# Mutating a minibinder against the acetolactate synthase small subunit

## The starting design

The starting design is a helical minibinder of 89 residues, set against a largely helical patch of the acetolactate synthase small subunit from Methanopyri. All structures and binding effects here are computed rather than measured, and may be mistaken.

Target sequence: MLVKGGCELSKRRVLSVLVKDRPGVMQRVSGLFRRRGFNIDSIAEGPSEREGLARMTLTVKGNEQTIEQVVKQLNKLVDVIKVSELDPERTVERQLALVKIRTKDRARAAELARAAGAEVVDVGRETITVEIVGEPQDVESLLELMKDIGNIVEIARTGIVAMERET

Starting binder sequence: RSEAERKAQAIRLKANAREWLKGVNEARSNEEAIAASQAFLSYFDKDDRVKFKEAFKRAMREVRAELKGGERLTLRAVLQRVAEILISQ

Predicted starting complex, target first:
Amino acid sequence: MLVKGGCELSKRRVLSVLVKDRPGVMQRVSGLFRRRGFNIDSIAEGPSEREGLARMTLTVKGNEQTIEQVVKQLNKLVDVIKVSELDPERTVERQLALVKIRTKDRARAAELARAAGAEVVDVGRETITVEIVGEPQDVESLLELMKDIGNIVEIARTGIVAMERET
Amino acid sequence: RSEAERKAQAIRLKANAREWLKGVNEARSNEEAIAASQAFLSYFDKDDRVKFKEAFKRAMREVRAELKGGERLTLRAVLQRVAEILISQ
């Protein structure tokens, strides 16, 4: 995403945070961000590749100083094992959304959804449910486009997961 | 002949995309544009669907970048751009 004027007023950074897999860790991270006023766009958490540890993927907005503070403050939490700041030029990001759409013509809606790159995962009596997987901006755009295929009944979407690419 | 077959397929795809763009441009409603698009998709073989999906992703990003304040991304605008991309290739 580009900001007009040449210089960015705010930056977007993705953090990969390895934490102990204990009750209350998410609450402590959320509390820290609320107390400090950090702008978090997305949080995703799940078991990591290391037993007993979970990985949180955090998307944060702020200037460089704010992002440095987020990293510093996260590192102070006793349950945080490692904070990795992902390189914005070499990061794979993904989000998944499920969208239930009410439509009078389910076959047409399904065909267009598939053509747009979505997957039809359920066909109900008056609805279809589609799965959208992709880069966050593309998921957002596809969700907007689904409004033209039918009436949106329900959206369920994940936080963003991310990993640095090797190439 | 592999080159000749690819050239003939490209010509056919462009011709179909031009007819499709005309249908989308002449549509009087979002629903009519969607119906024209359904008909167009019926002409696609497997390789054409890959090209369509790539063009769709590109079109979606280009149209989104061109939106003015207050405008929303619409399927009709994206489909029009997909047709233009397919014609120009």

The binder's second helix lays I34 against target L112, and L41 against target E111 and A115. From the third helix, F52, F56 and M60 cover a mostly nonpolar surface that includes target A115, A116, L142 and L145. Binder L73, in the following loop, and L75 and V78, in the fourth helix, also converge on L145.

Polar contacts surround this core. Binder E31 pairs with target R108, R61 with target E135 and D138, and R72 with target D148, while Q38 and R64 hydrogen-bond to target E111 and S141, respectively. Throughout, residues numbered above 100 belong to the target and the rest to the binder.

## K57I

K57, in the third helix, only grazes target D138 and is replaced with isoleucine. There is reason to expect that K57I makes binding neither stronger nor weaker. Isoleucine grazes D138 too, suggesting that the lysine's charge contributes little here. The starting design is retained.

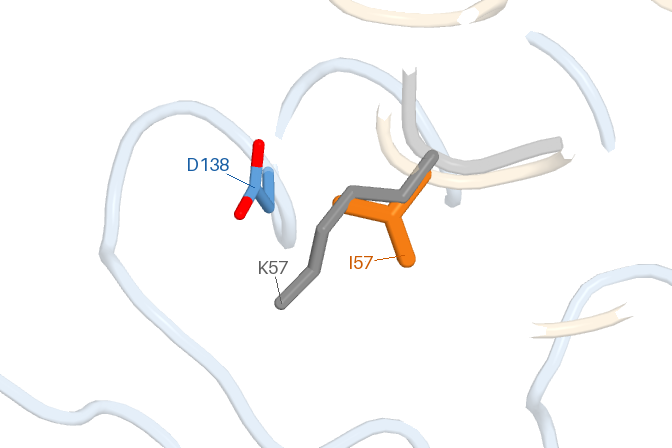
K57I is shown beside target D138, with the old side chain gray, the new one orange and the target residue blue. These views use one predicted model apiece and draw its polar contacts as dashes; the description keeps to bonds found in a majority of the models.

## R49K

Lysine replaces R49, a third-helix residue with no lasting target contact. All told, the R49K variant is predicted to bind no differently. The lysine preserves the positive charge and likewise finds no steady partner. It is not kept.

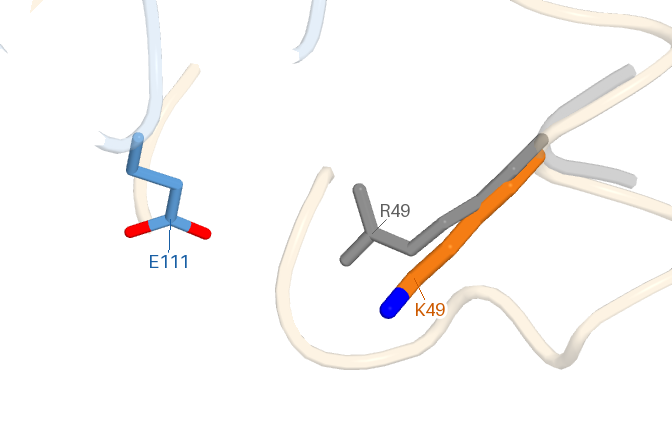
R49K is shown with target E111.

## L73R

Loop residue L73, which rests on target S141 and L145, becomes arginine. Judged against the best design so far, this variant's predicted hold is looser. The arginine forms salt bridges with target E144 and D148, but the binder shifts and M60 loses D138, L142 and L145. Charge pairs at the rim apparently fail to repay the disturbed central packing, and leucine stays.

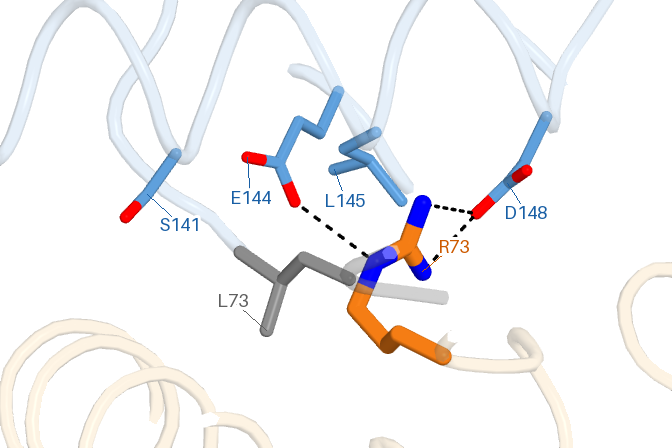
L73R is shown with target S141, E144, L145 and D148.

## N30E

N30, in the second helix, brushes target D148 and is changed to glutamate. Binding is expected to be about as strong as before. The new carboxylate lies near the like-charged D148, yet any repulsion seems small, perhaps because water screens it. The mutation is not carried forward.

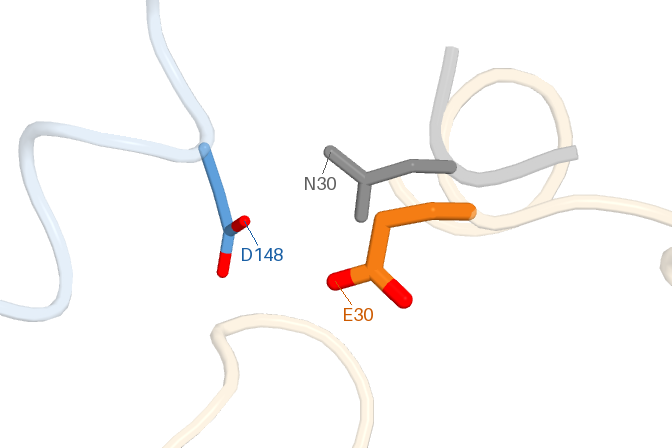
N30E is shown with target D148.

## F56L

F56, whose ring lies against target A116 and L145, becomes leucine. Overall, the F56L variant is predicted to bind more weakly. Leucine still touches A116 but no longer reaches L145, and new contacts from binder K57 to target E135 and D138 do not compensate. This core position probably needs reach as well as nonpolar character, so phenylalanine remains.

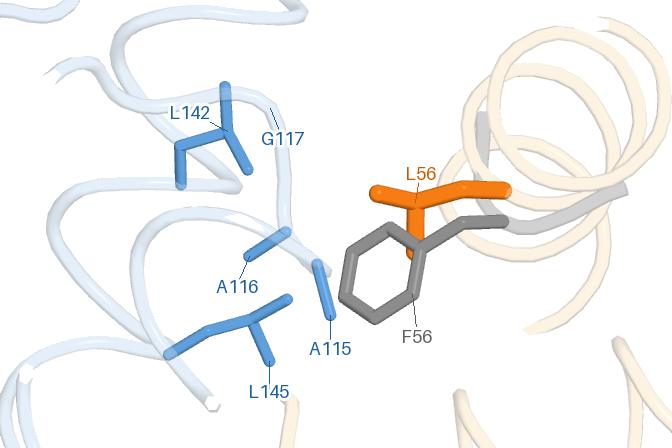
F56L is shown with target A115, A116, G117, L142 and L145.

## L75E

Glutamate replaces L75, which sits against target L145 and D148 and makes a backbone hydrogen bond to D148. Compared with the best design so far, the modelled hold is far looser. No reliable bound arrangement emerges, so the new contacts are unknown. A likely cause is the cost of burying a charge beside a leucine and an aspartate. The mutation is dropped.

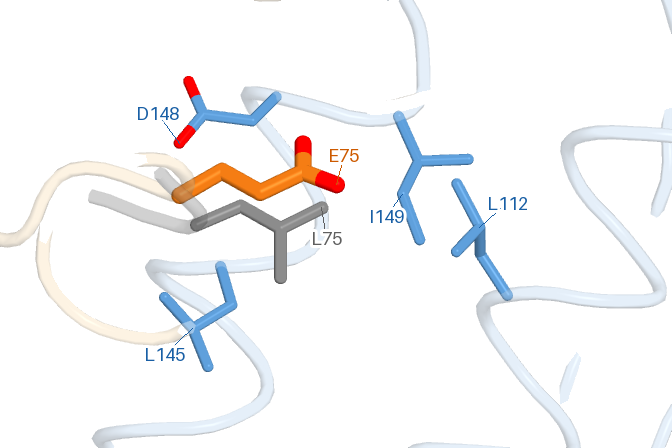
The L75E variant is laid onto the earlier design's pose, with target L112, L145, D148 and I149.

## N16R

N16, in the first helix, makes no steady target contact and becomes arginine. There is reason to expect that N16R makes binding stronger. The arginine does not engage the target either. Elsewhere, binder L41 gains target L112 and K53 gains target G117, while R72 stops leaning on target E144. The effect may be indirect, and the contacts do not reveal its cause. The N16R variant becomes the best design so far.

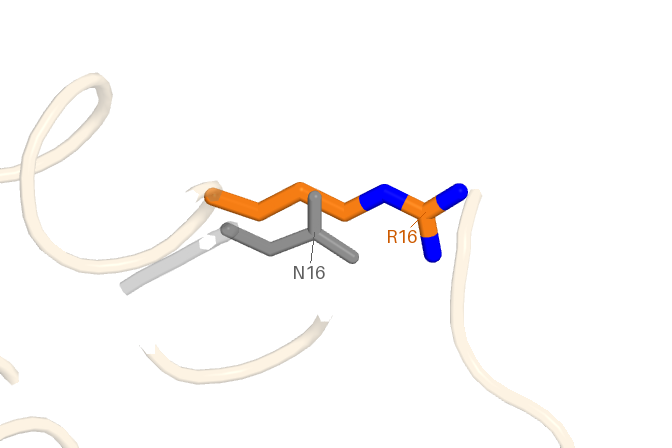
N16R is shown with no target residue close enough to draw.

## L41E

L41, now lying across target E111, L112 and A115, becomes glutamate. All told, the L41E variant is predicted to bind far more weakly. The glutamate has no lasting target contact, and binder Q38 and N30 lose target R108 and D148, respectively. Lost nonpolar packing is the likely cause, perhaps compounded by repulsion from E111. Leucine is retained.

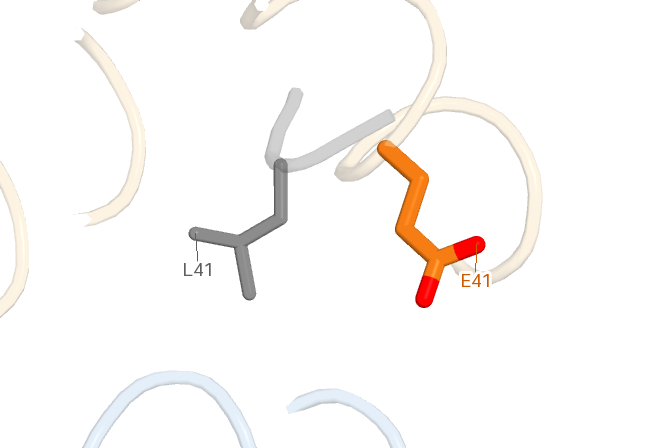
L41E is shown with the old binder laid onto the new pose and no target residue close enough to draw.

## M60W

Tryptophan replaces M60, which nestles among target D138, S141, L142 and L145. Judged against the best design so far, the computed hold is much looser. Tryptophan touches the same residues, but binder L41 loses target A115 and Q38 loses a hydrogen bond to target R108, while E31, R72 and L75 gain contacts. These mixed changes do not readily explain so large a penalty. Possibly the rigid ring fits poorly where a flexible methionine can adapt. Methionine stays.

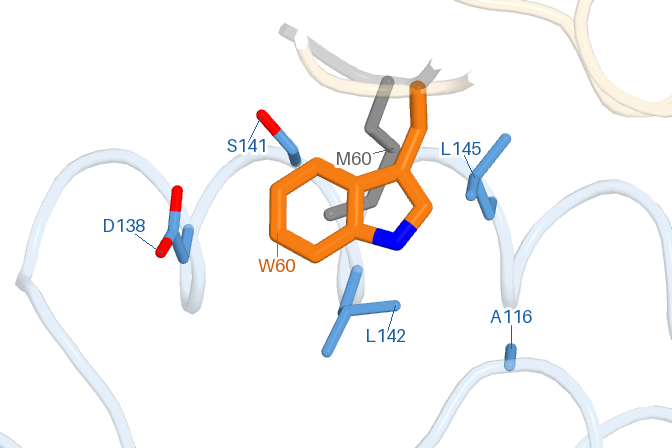
M60W is shown with target A116, D138, S141, L142 and L145.

## L41W

L41, in contact with target E111, L112 and A115, is this time changed to tryptophan. The mutation is expected to make binding far weaker. Despite its large nonpolar surface, tryptophan keeps no steady target contact. Together with the glutamate result, this suggests that leucine's size and shape matter here. The mutation is set aside.

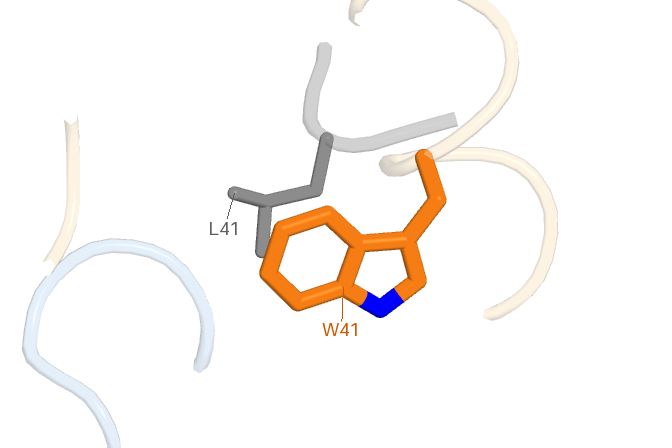
L41W is shown with the old binder laid onto the new pose and no target residue within drawing range.

## S42G

S42, in the second helix, lightly touches target E111 and becomes glycine. On balance, the S42G variant is predicted to bind more weakly. Glycine makes no lasting contact, and binder N30, L41 and K53 lose target D148, L112 and G117, respectively, although R72 regains E144. Glycine's flexibility may unsettle the helix that presents L41. Serine is kept.

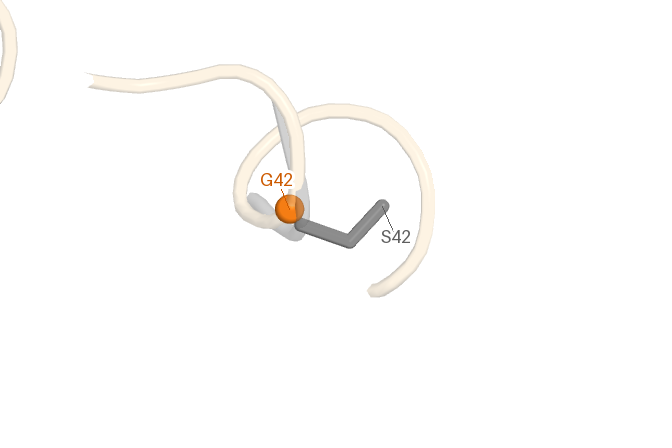
S42G is shown with no target residue near enough to draw.

## A33L

Leucine replaces A33, a second-helix residue without steady target contact. Against the best design so far, the A33L variant's predicted hold is firmer. The leucine also makes no lasting contact, while binder R49 gains a salt bridge to target E111 and I34 loses target L112. The larger side chain may adjust the binder's own packing, though the contacts do not establish this. A33L is carried forward alongside N16R.

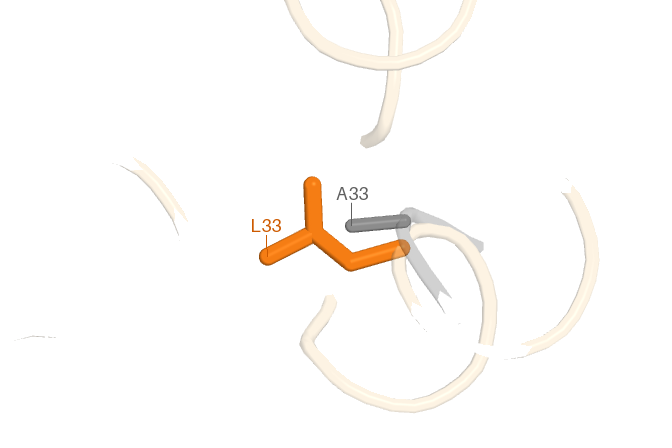
A33L is shown with no target residue close enough to draw.

## S37R

S37, a helical turn from L41, just reaches target L112 and becomes arginine. There is reason to expect that S37R makes binding far weaker. Arginine lies against L112 and hydrogen-bonds to the backbone of target E111, but L41 loses both residues and I34 loses target I149. The long side chain seems to win its contacts by displacing more valuable ones. Serine stays.

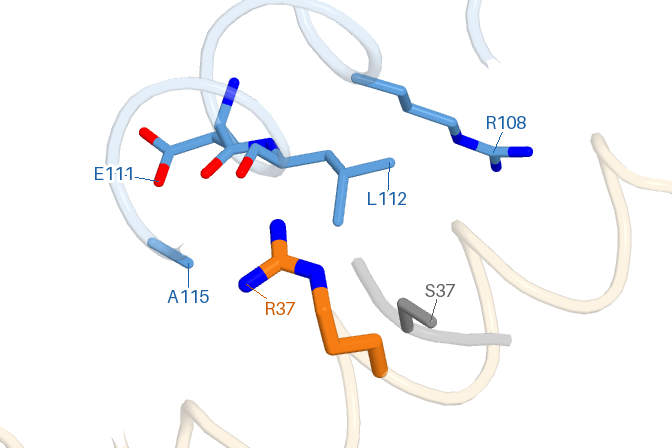
S37R is shown with target R108, E111, L112 and A115.

## K53M

K53, in the third helix, rests on target loop residue G117 and becomes methionine. All told, the K53M variant is predicted to bind about the same. Methionine preserves the contact, which probably depends on a long, flexible chain more than on charge. The mutation is not adopted.

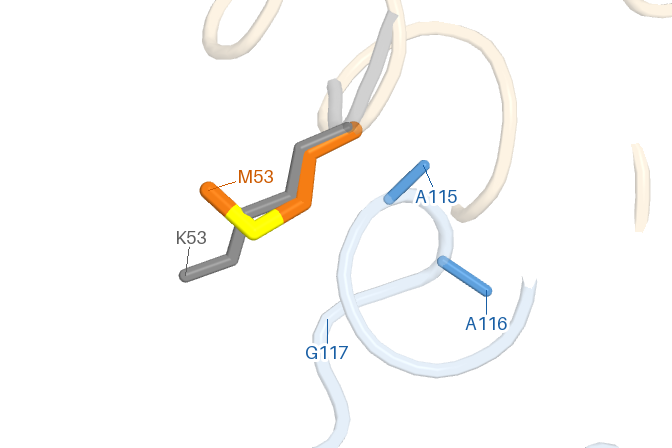
K53M is shown with target A115, A116 and G117.

## R64Q

Glutamine replaces R64, which lies along target Q137 and S141 and hydrogen-bonds to the latter. Judged against the best design so far, the modelled hold is neither firmer nor looser. Glutamine gives up the packing but keeps the hydrogen bond, and binder R72 gains a salt bridge to target E144. These changes may offset one another, and arginine remains.

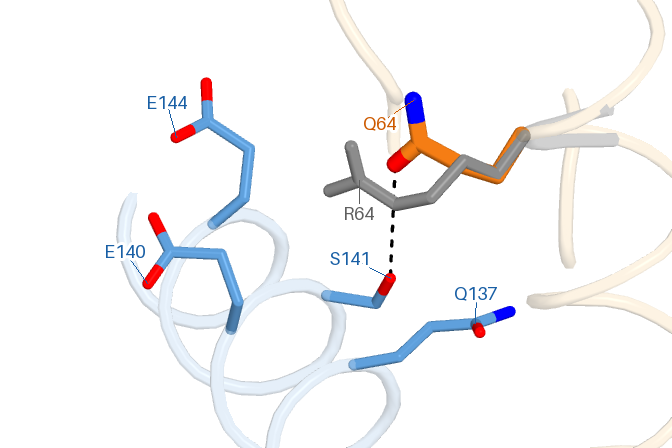
R64Q is shown with target Q137, E140, S141 and E144.

## The design with N16R and A33L

The best design overall carries N16R and A33L. Its interface is modelled with confidence, and it is predicted to bind far more strongly than the starting design, although neither new side chain steadily touches the target.

Final binder sequence: RSEAERKAQAIRLKARAREWLKGVNEARSNEELIAASQAFLSYFDKDDRVKFKEAFKRAMREVRAELKGGERLTLRAVLQRVAEILISQ

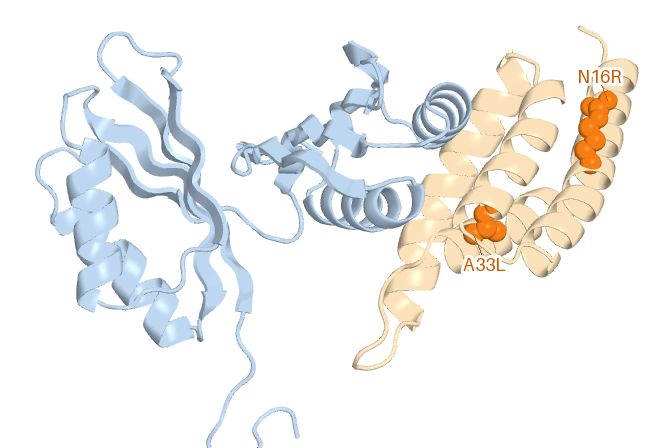
The whole final complex is shown with the target pale blue, the binder pale orange and the side chains of N16R and A33L as orange spheres.

## What this target wants from a binder

The predictions favor closely fitted nonpolar side chains over target L112, A115, A116, L142 and L145. In this binder, that means leucine at 41, 73 and 75, phenylalanine at 56 and methionine at 60. I34, F52 and V78 complete the surface, though they are untested by mutation.

At the rim, the modelled interface pairs binder arginines 49, 61 and 72 with target E111, E135, D138 and D148. Positions 30, 49, 53, 57 and 64 tolerate the substitutions tried, while the predicted gains come from arginine at 16 and leucine at 33, outside direct contact.

The predictions disfavor charges in place of the interface leucines, tryptophan at 41 or 60, arginine at 37, a shorter side chain at 56 and glycine at 42. New salt bridges and hydrogen bonds appear to be a poor trade when they come at the expense of the nonpolar core.